# Designing a minibinder against an archaeal peptide deformylase

Target, an archaeal peptide deformylase: MLKLINVDKIEKIIIPEFSITDNSIREAYELGTEMIEFIKKDKELGLSACQVGVFKQMFIMKYDNSFKLIINPQKPKSLNSGKTKKYQEGCLSLPNEIYHTRRFISIWTEYYTIRNLPEIHFVKEHLIFRNLEACIFLHEFQHLQGITLRMVGMKLIN

Starting binder: QRRRERRIRVIAEINGEEYTFEMTTDADDYDDALLDAGANLWARYLSEGRLDEYSPPTTLRLVPL

Here is the predicted structure of the unmutated complex.
Amino acid sequence: MLKLINVDKIEKIIIPEFSITDNSIREAYELGTEMIEFIKKDKELGLSACQVGVFKQMFIMKYDNSFKLIINPQKPKSLNSGKTKKYQEGCLSLPNEIYHTRRFISIWTEYYTIRNLPEIHFVKEHLIFRNLEACIFLHEFQHLQGITLRMVGMKLIN
Amino acid sequence: QRRRERRIRVIAEINGEEYTFEMTTDADDYDDALLDAGANLWARYLSEGRLDEYSPPTTLRLVPL
């Protein structure tokens, strides 16, 4: 059963990529499944593997009405001239805290995911995320860079 | 409905080094502008291939243009 680790353990660390090989796909698939099950109990929209003590370049995010598994994400590129919008964000690793942030409105991203038709396999995918989905992606991407809300947001006092 | 846009100069200190750039923001107040500037600072390191050198700035100051 997955457990959250102290937020201090994920800040300012270097997180290695997953090995994209047949030997690692079962590990990535099972971890992704466990992470999705873990956050279904909460209203959270994403979770990075490092938040549960697995230091690999991997996170899950809400996308449409489901969850996407993101593996070895490449550096995202802003598409809307660097324009941002305001959010109020929370994080499972910072319980009972809400932060004001600004996030890019749209981003282009590239990453691996896993598809299971006809069998489980790695797929390289690229997609444009907008609005809330861009916010979720950037939130979790920053975790993989050792960056959390308390480093980039302003905590709501009250 | 649409926020008024204005230009600012961002002056940041990261690991003892100064980084300065100019941007347009539609921020409501100074704190909102700091959030916008911080996001753009991060993105500039990203676009320059220097994200490995990025750290949240120790100081972040905004100057109206």

All structures and outcomes here were predicted by computation, and none was checked by experiment.

## The acidic patch and the loop after the helix

Round 1 combined D26M and D31N. Binder D26 had formed a salt bridge with target R102, and binder D31 had packed against target M154. The result was a large predicted loss, and the variant could not be placed reliably on the target. Removing two negative charges near a basic surface may have been the cause, though neither edit was tested alone.

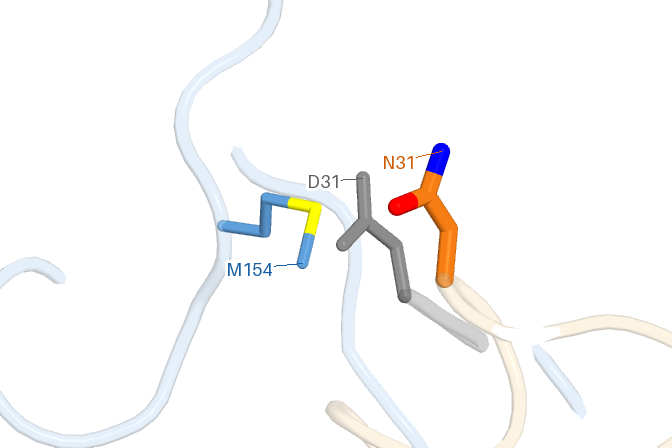
D31N beside target M154, with the old side chain in gray, the new one in orange and the target in blue. These views use one predicted model apiece and draw its polar contacts as dashes; the text counts only contacts that most of the models share.

Round 2 tried D36L in the binder's helix, where the aspartate had hydrogen-bonded to target T84 and both packed and formed a salt bridge with target R102. The edit was expected to reduce affinity sharply. No dependable pose emerged, probably because leucine can supply neither the hydrogen bond nor the charge.

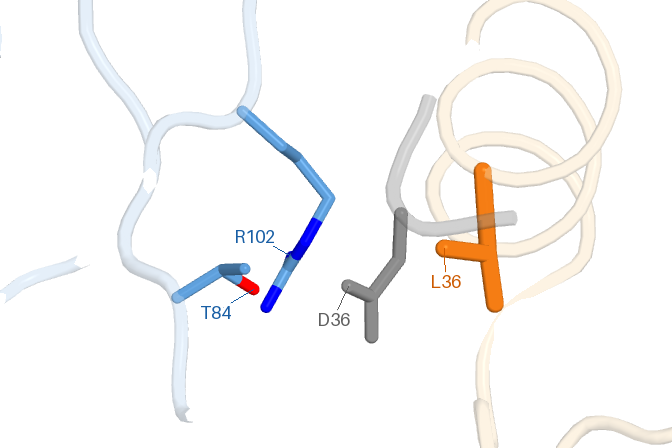
D36L with target T84 and R102.

Round 3 made P56G and T58D in the loop after the helix. Binder P56 had rested on target M151, while binder T58 had no lasting contact. The pair was superior by the score and became the running best. The glycine only grazed M151 and the aspartate found no steady partner, so contacts did not explain the gain. A more flexible loop may have helped, but neither edit could be credited separately.

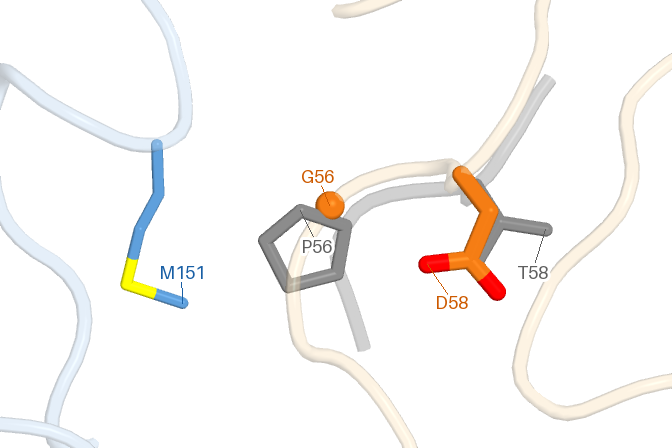
P56G and T58D with target M151.

In round 4, D28P replaced a binder aspartate that had formed a salt bridge with target K86. A predicted loss followed. The proline merely brushed target R102, and although binder R3 no longer sat near the like-charged K86, that relief apparently did not offset a missing salt bridge or a stiffer backbone.

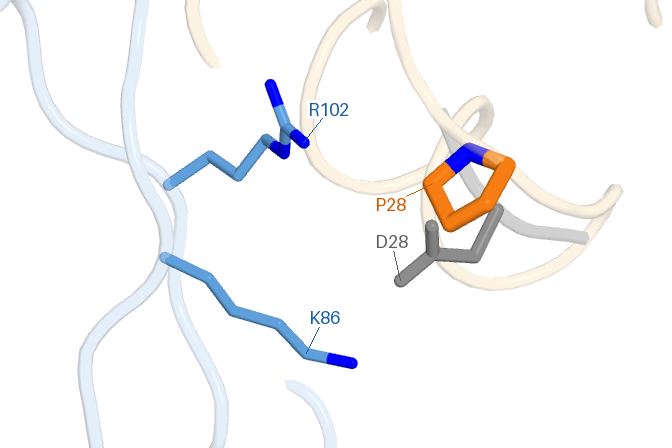
D28P with target K86 and R102.

Round 5 paired N40Q with E53D. Binder N40 had lightly touched target G82, T84 and F104, and binder E53 had no regular partner. The score was essentially unchanged, and the edits were not kept. The longer glutamine hydrogen-bonded to the G82 backbone and packed on F104, while binder D53 stayed unengaged. Binder L51 lost its packing on target Q145, which may have cancelled any benefit.

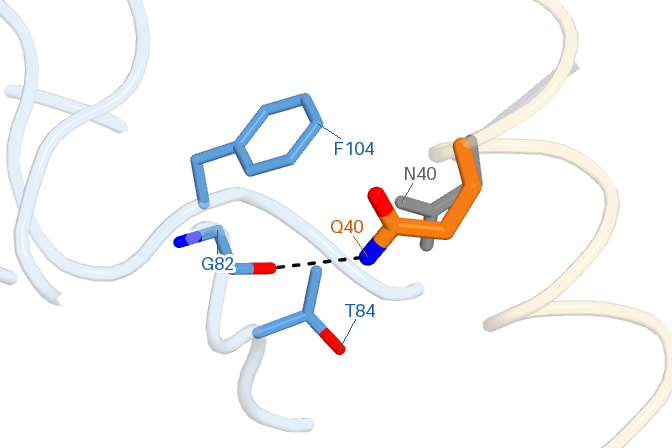
N40Q with target G82, T84 and F104.

Round 6 brought E5Q and D31F, at binder positions that had formed a salt bridge with target K83 and packed on target M154, respectively. This variant was far inferior by the score. The glutamine hardly reached K83. The phenylalanine packed on target H100 as well as M154, but binder L35 lost contact with target G153. As in round 1, two acids had gone, so charge may have mattered more than added packing.

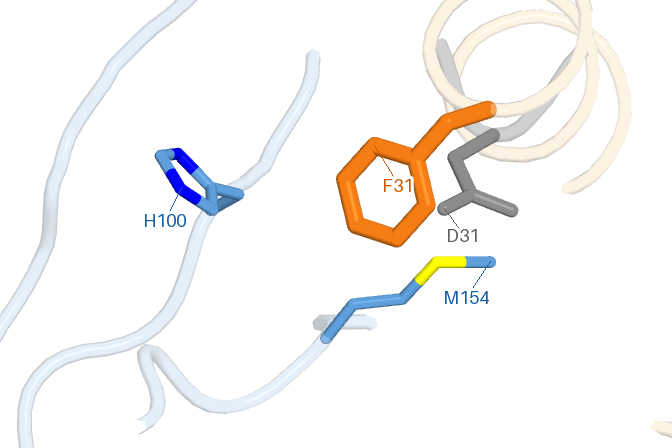
D31F with target H100 and M154.

Round 7 tested S55P, at a binder loop serine that had packed against target K12. It was expected to enhance affinity and joined P56G and T58D in the running best. The proline made no steady contact itself. Instead, binder W42 gained packing and a backbone hydrogen bond with target K75, plus a hydrogen bond to target Q145, while binder L46 stopped packing on target K75, P76 and F141. By restricting the loop, proline plausibly changed how the helix sat.

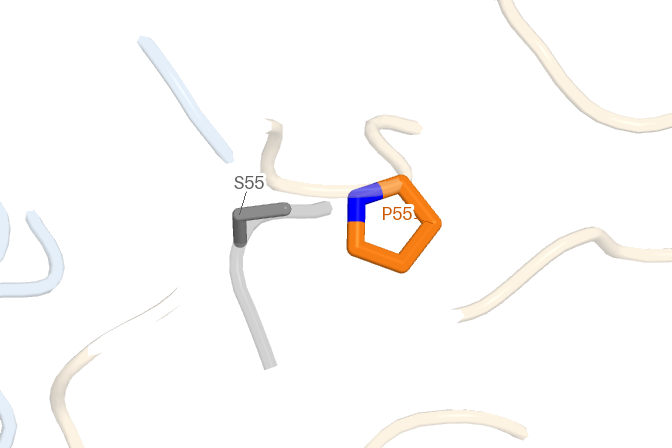
S55P, with the old binder laid onto the new pose and no target residue near enough to draw.

Round 8 combined D26Q and D58F. Binder D26 had held its salt bridge to target R102, and binder D58 had by then come to graze target M154. The predicted loss was large, leaving no trustworthy pose. Removal of two acids was again a possible cause, as was placing a bulky ring in the loop.

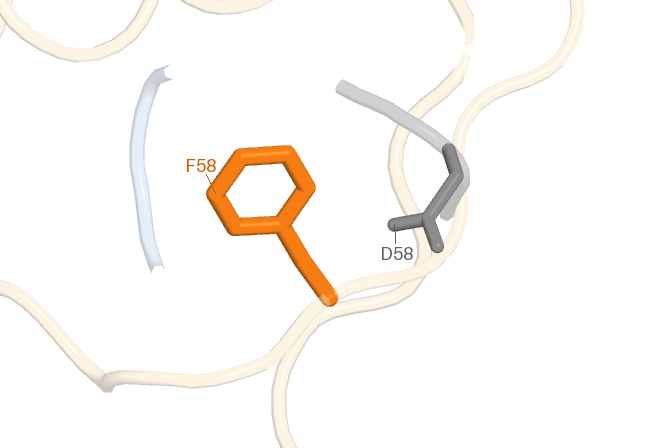
D58F, with the variant laid onto the earlier design's pose and no target residue near enough to draw.

## Around target F104, I14 and I147

Round 9 introduced A43E and Y54R. Binder A43 had packed on target F104 and made a backbone hydrogen bond with target K75, and binder Y54 had lain against target I147, M151 and V152. Together the edits were expected to reduce affinity. The glutamate kept alanine's contacts and added packing and hydrogen bonds with target S78. The arginine touched target K12 and I147 but left M151 and V152. Trading an aromatic ring for a charge on this hydrophobic patch may have outweighed the new bonds.

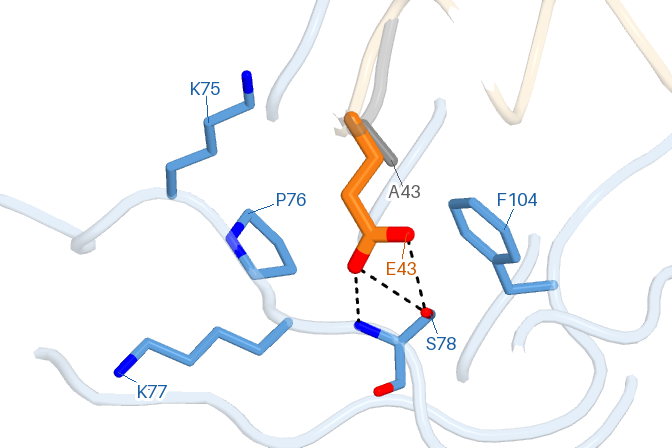
A43E with target K75, P76, K77, S78 and F104.

Round 10 made R50T, where the binder arginine had leaned on target I14. The score stayed about level, and the running best was retained. Threonine packed on I14 too, suggesting that this contact needed neither length nor positive charge.

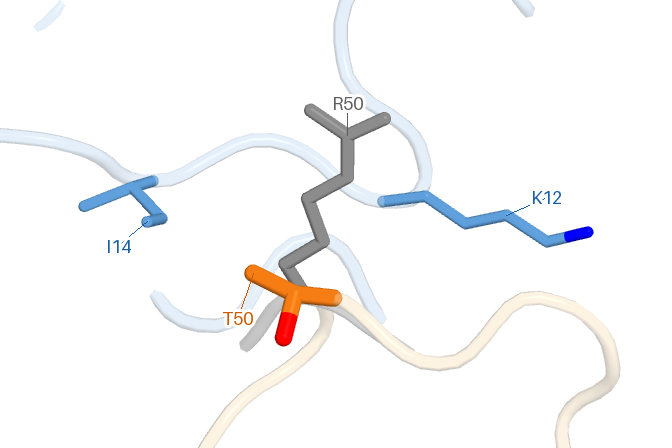
R50T with target K12 and I14.

Round 11 joined R3Y to P57S. Binder R3 had no persistent contact, whereas binder P57 had packed on target V152 and M154. Affinity was expected to fall steeply. Neither new residue engaged the target steadily, binder W42 lost its contacts with target K75, and binder R50 left target I14. The proline may have supplied both nonpolar packing and loop shape, although the tyrosine could have contributed to the loss.

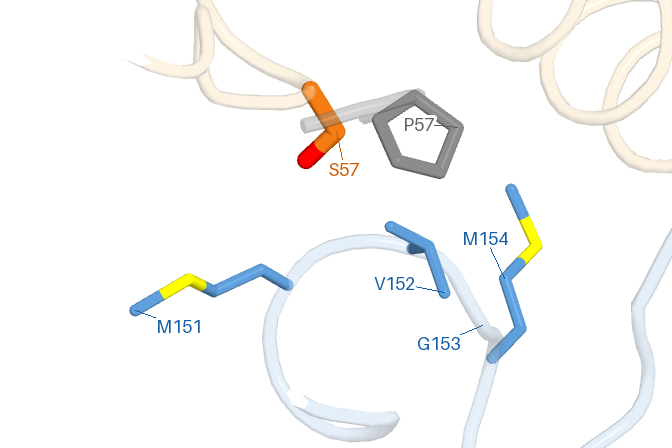
P57S with target M151, V152, G153 and M154.

## Target R102 and the surfaces beside the helix

Round 12 applied D26Q alone, at the binder aspartate paired with target R102. It was inferior by the score. The neutral glutamine only skimmed target K83 and R102, and new packing of binder D32 on R102 evidently did not compensate. This pointed to the value of the charge, and the milder loss than in round 8 suggested that D58F had added to the cost there.

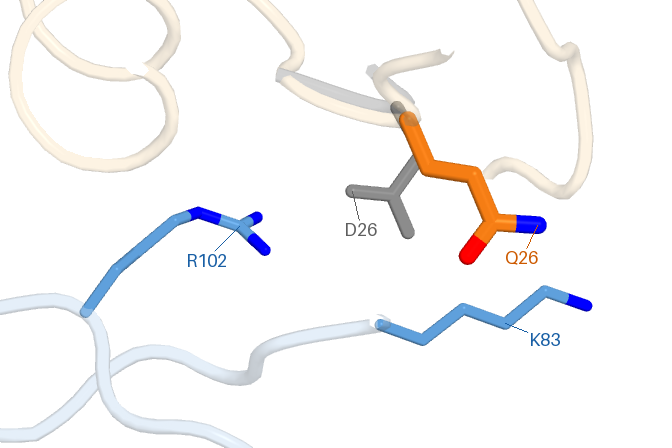
D26Q with target K83 and R102.

Round 13 tried R3K with Y54S. Binder R3 had been free of steady contacts, and binder Y54 had covered target I147, M151 and V152. The outcome was a predicted loss. The lysine sat near the like-charged target R102, the serine retained only M151, and binder R50 lost target I14. Repulsion may have played a part, but as in round 9, reduced coverage of the hydrophobic patch was a plausible cause.

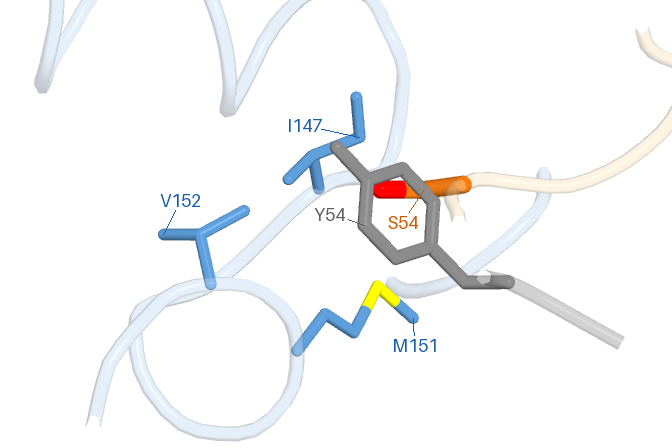
Y54S with target I147, M151 and V152.

Round 14 made A39V and S47T. Binder A39 had packed on target F104, and binder S47 on target K75. These edits were expected to reduce affinity. Valine added packing on target T84 and R102, but threonine scarcely met K75, and binder R50 slipped off target I14. The branched side chains may have nudged a closely fitted helix out of place.

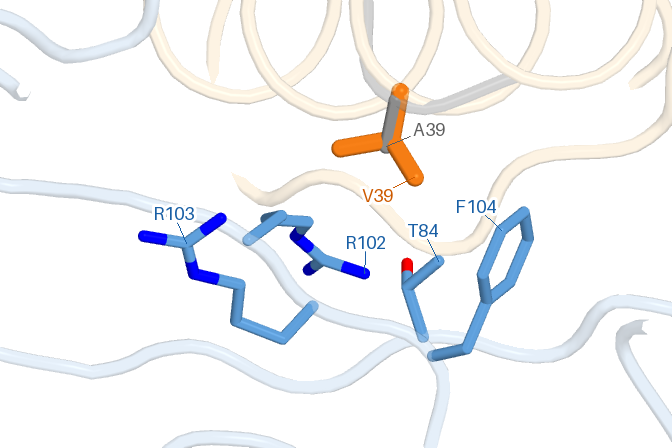
A39V with target T84, R102, R103 and F104.

## The site around target F141

Round 15 combined W42I and D52G. Binder W42 had packed on target K75, F104, L138, F141, Q142 and Q145, with hydrogen bonds to K75 and Q145, while binder D52 had just brushed target K12. The variant was far inferior by the score, with no reliable placement. Isoleucine was probably too small to stand in for tryptophan, though glycine may also have loosened the loop.

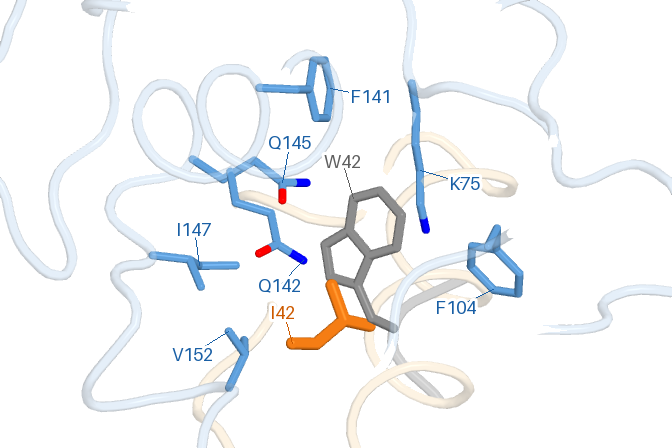
W42I, with the variant laid onto the earlier design's pose, near target F104, F141, Q142 and Q145.

Round 16 tested W42S alone, replacing the same binder tryptophan seated among target F104, L138, F141 and their neighbors. A large predicted loss resulted. Serine held no steady contact, binder R50 lost target I14, and binder Y54 lost target I147. The ring therefore appeared to anchor the following loop as well as fill its own site.

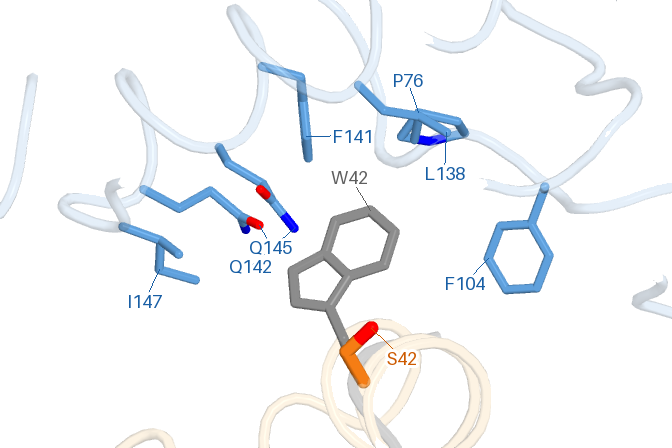
W42S with target F104, L138, F141, Q142 and Q145.

## What the target wants from a binder

The overall best was the round 7 design, carrying S55P, P56G and T58D. It was far superior to the start by the score, with a confidently predicted interface.

Final binder: QRRRERRIRVIAEINGEEYTFEMTTDADDYDDALLDAGANLWARYLSEGRLDEYPGPDTLRLVPL

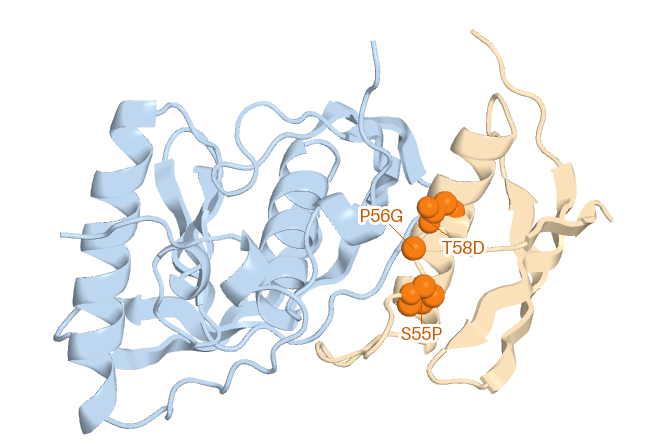
The whole final complex, with the target pale blue, the binder pale orange and the side chains that differ from the start as orange spheres.

The predictions favored a large aromatic anchor, binder W42, against target F104, L138 and F141. They also favored acids facing the target's basic residues: binder D26 at R102, D28 at K86 and D36 at T84 and R102. Support was less direct for binder E5, D31 and the untested D32.

The preferred design placed binder Y54 and P57 on the hydrophobic patch of target I147, M151, V152 and M154, and kept small residues at binder positions 39, 43 and 47, though all of these were changed only in paired edits. Binder L34 and L35 packed on target M154 but were never varied. Proline at binder position 55 helped, apparently by shaping the loop, and position 50 tolerated threonine.

The predictions argued against shrinking the tryptophan, neutralizing the acidic patch or putting polar residues on the hydrophobic one, and extra contacts alone were no assurance of a predicted gain.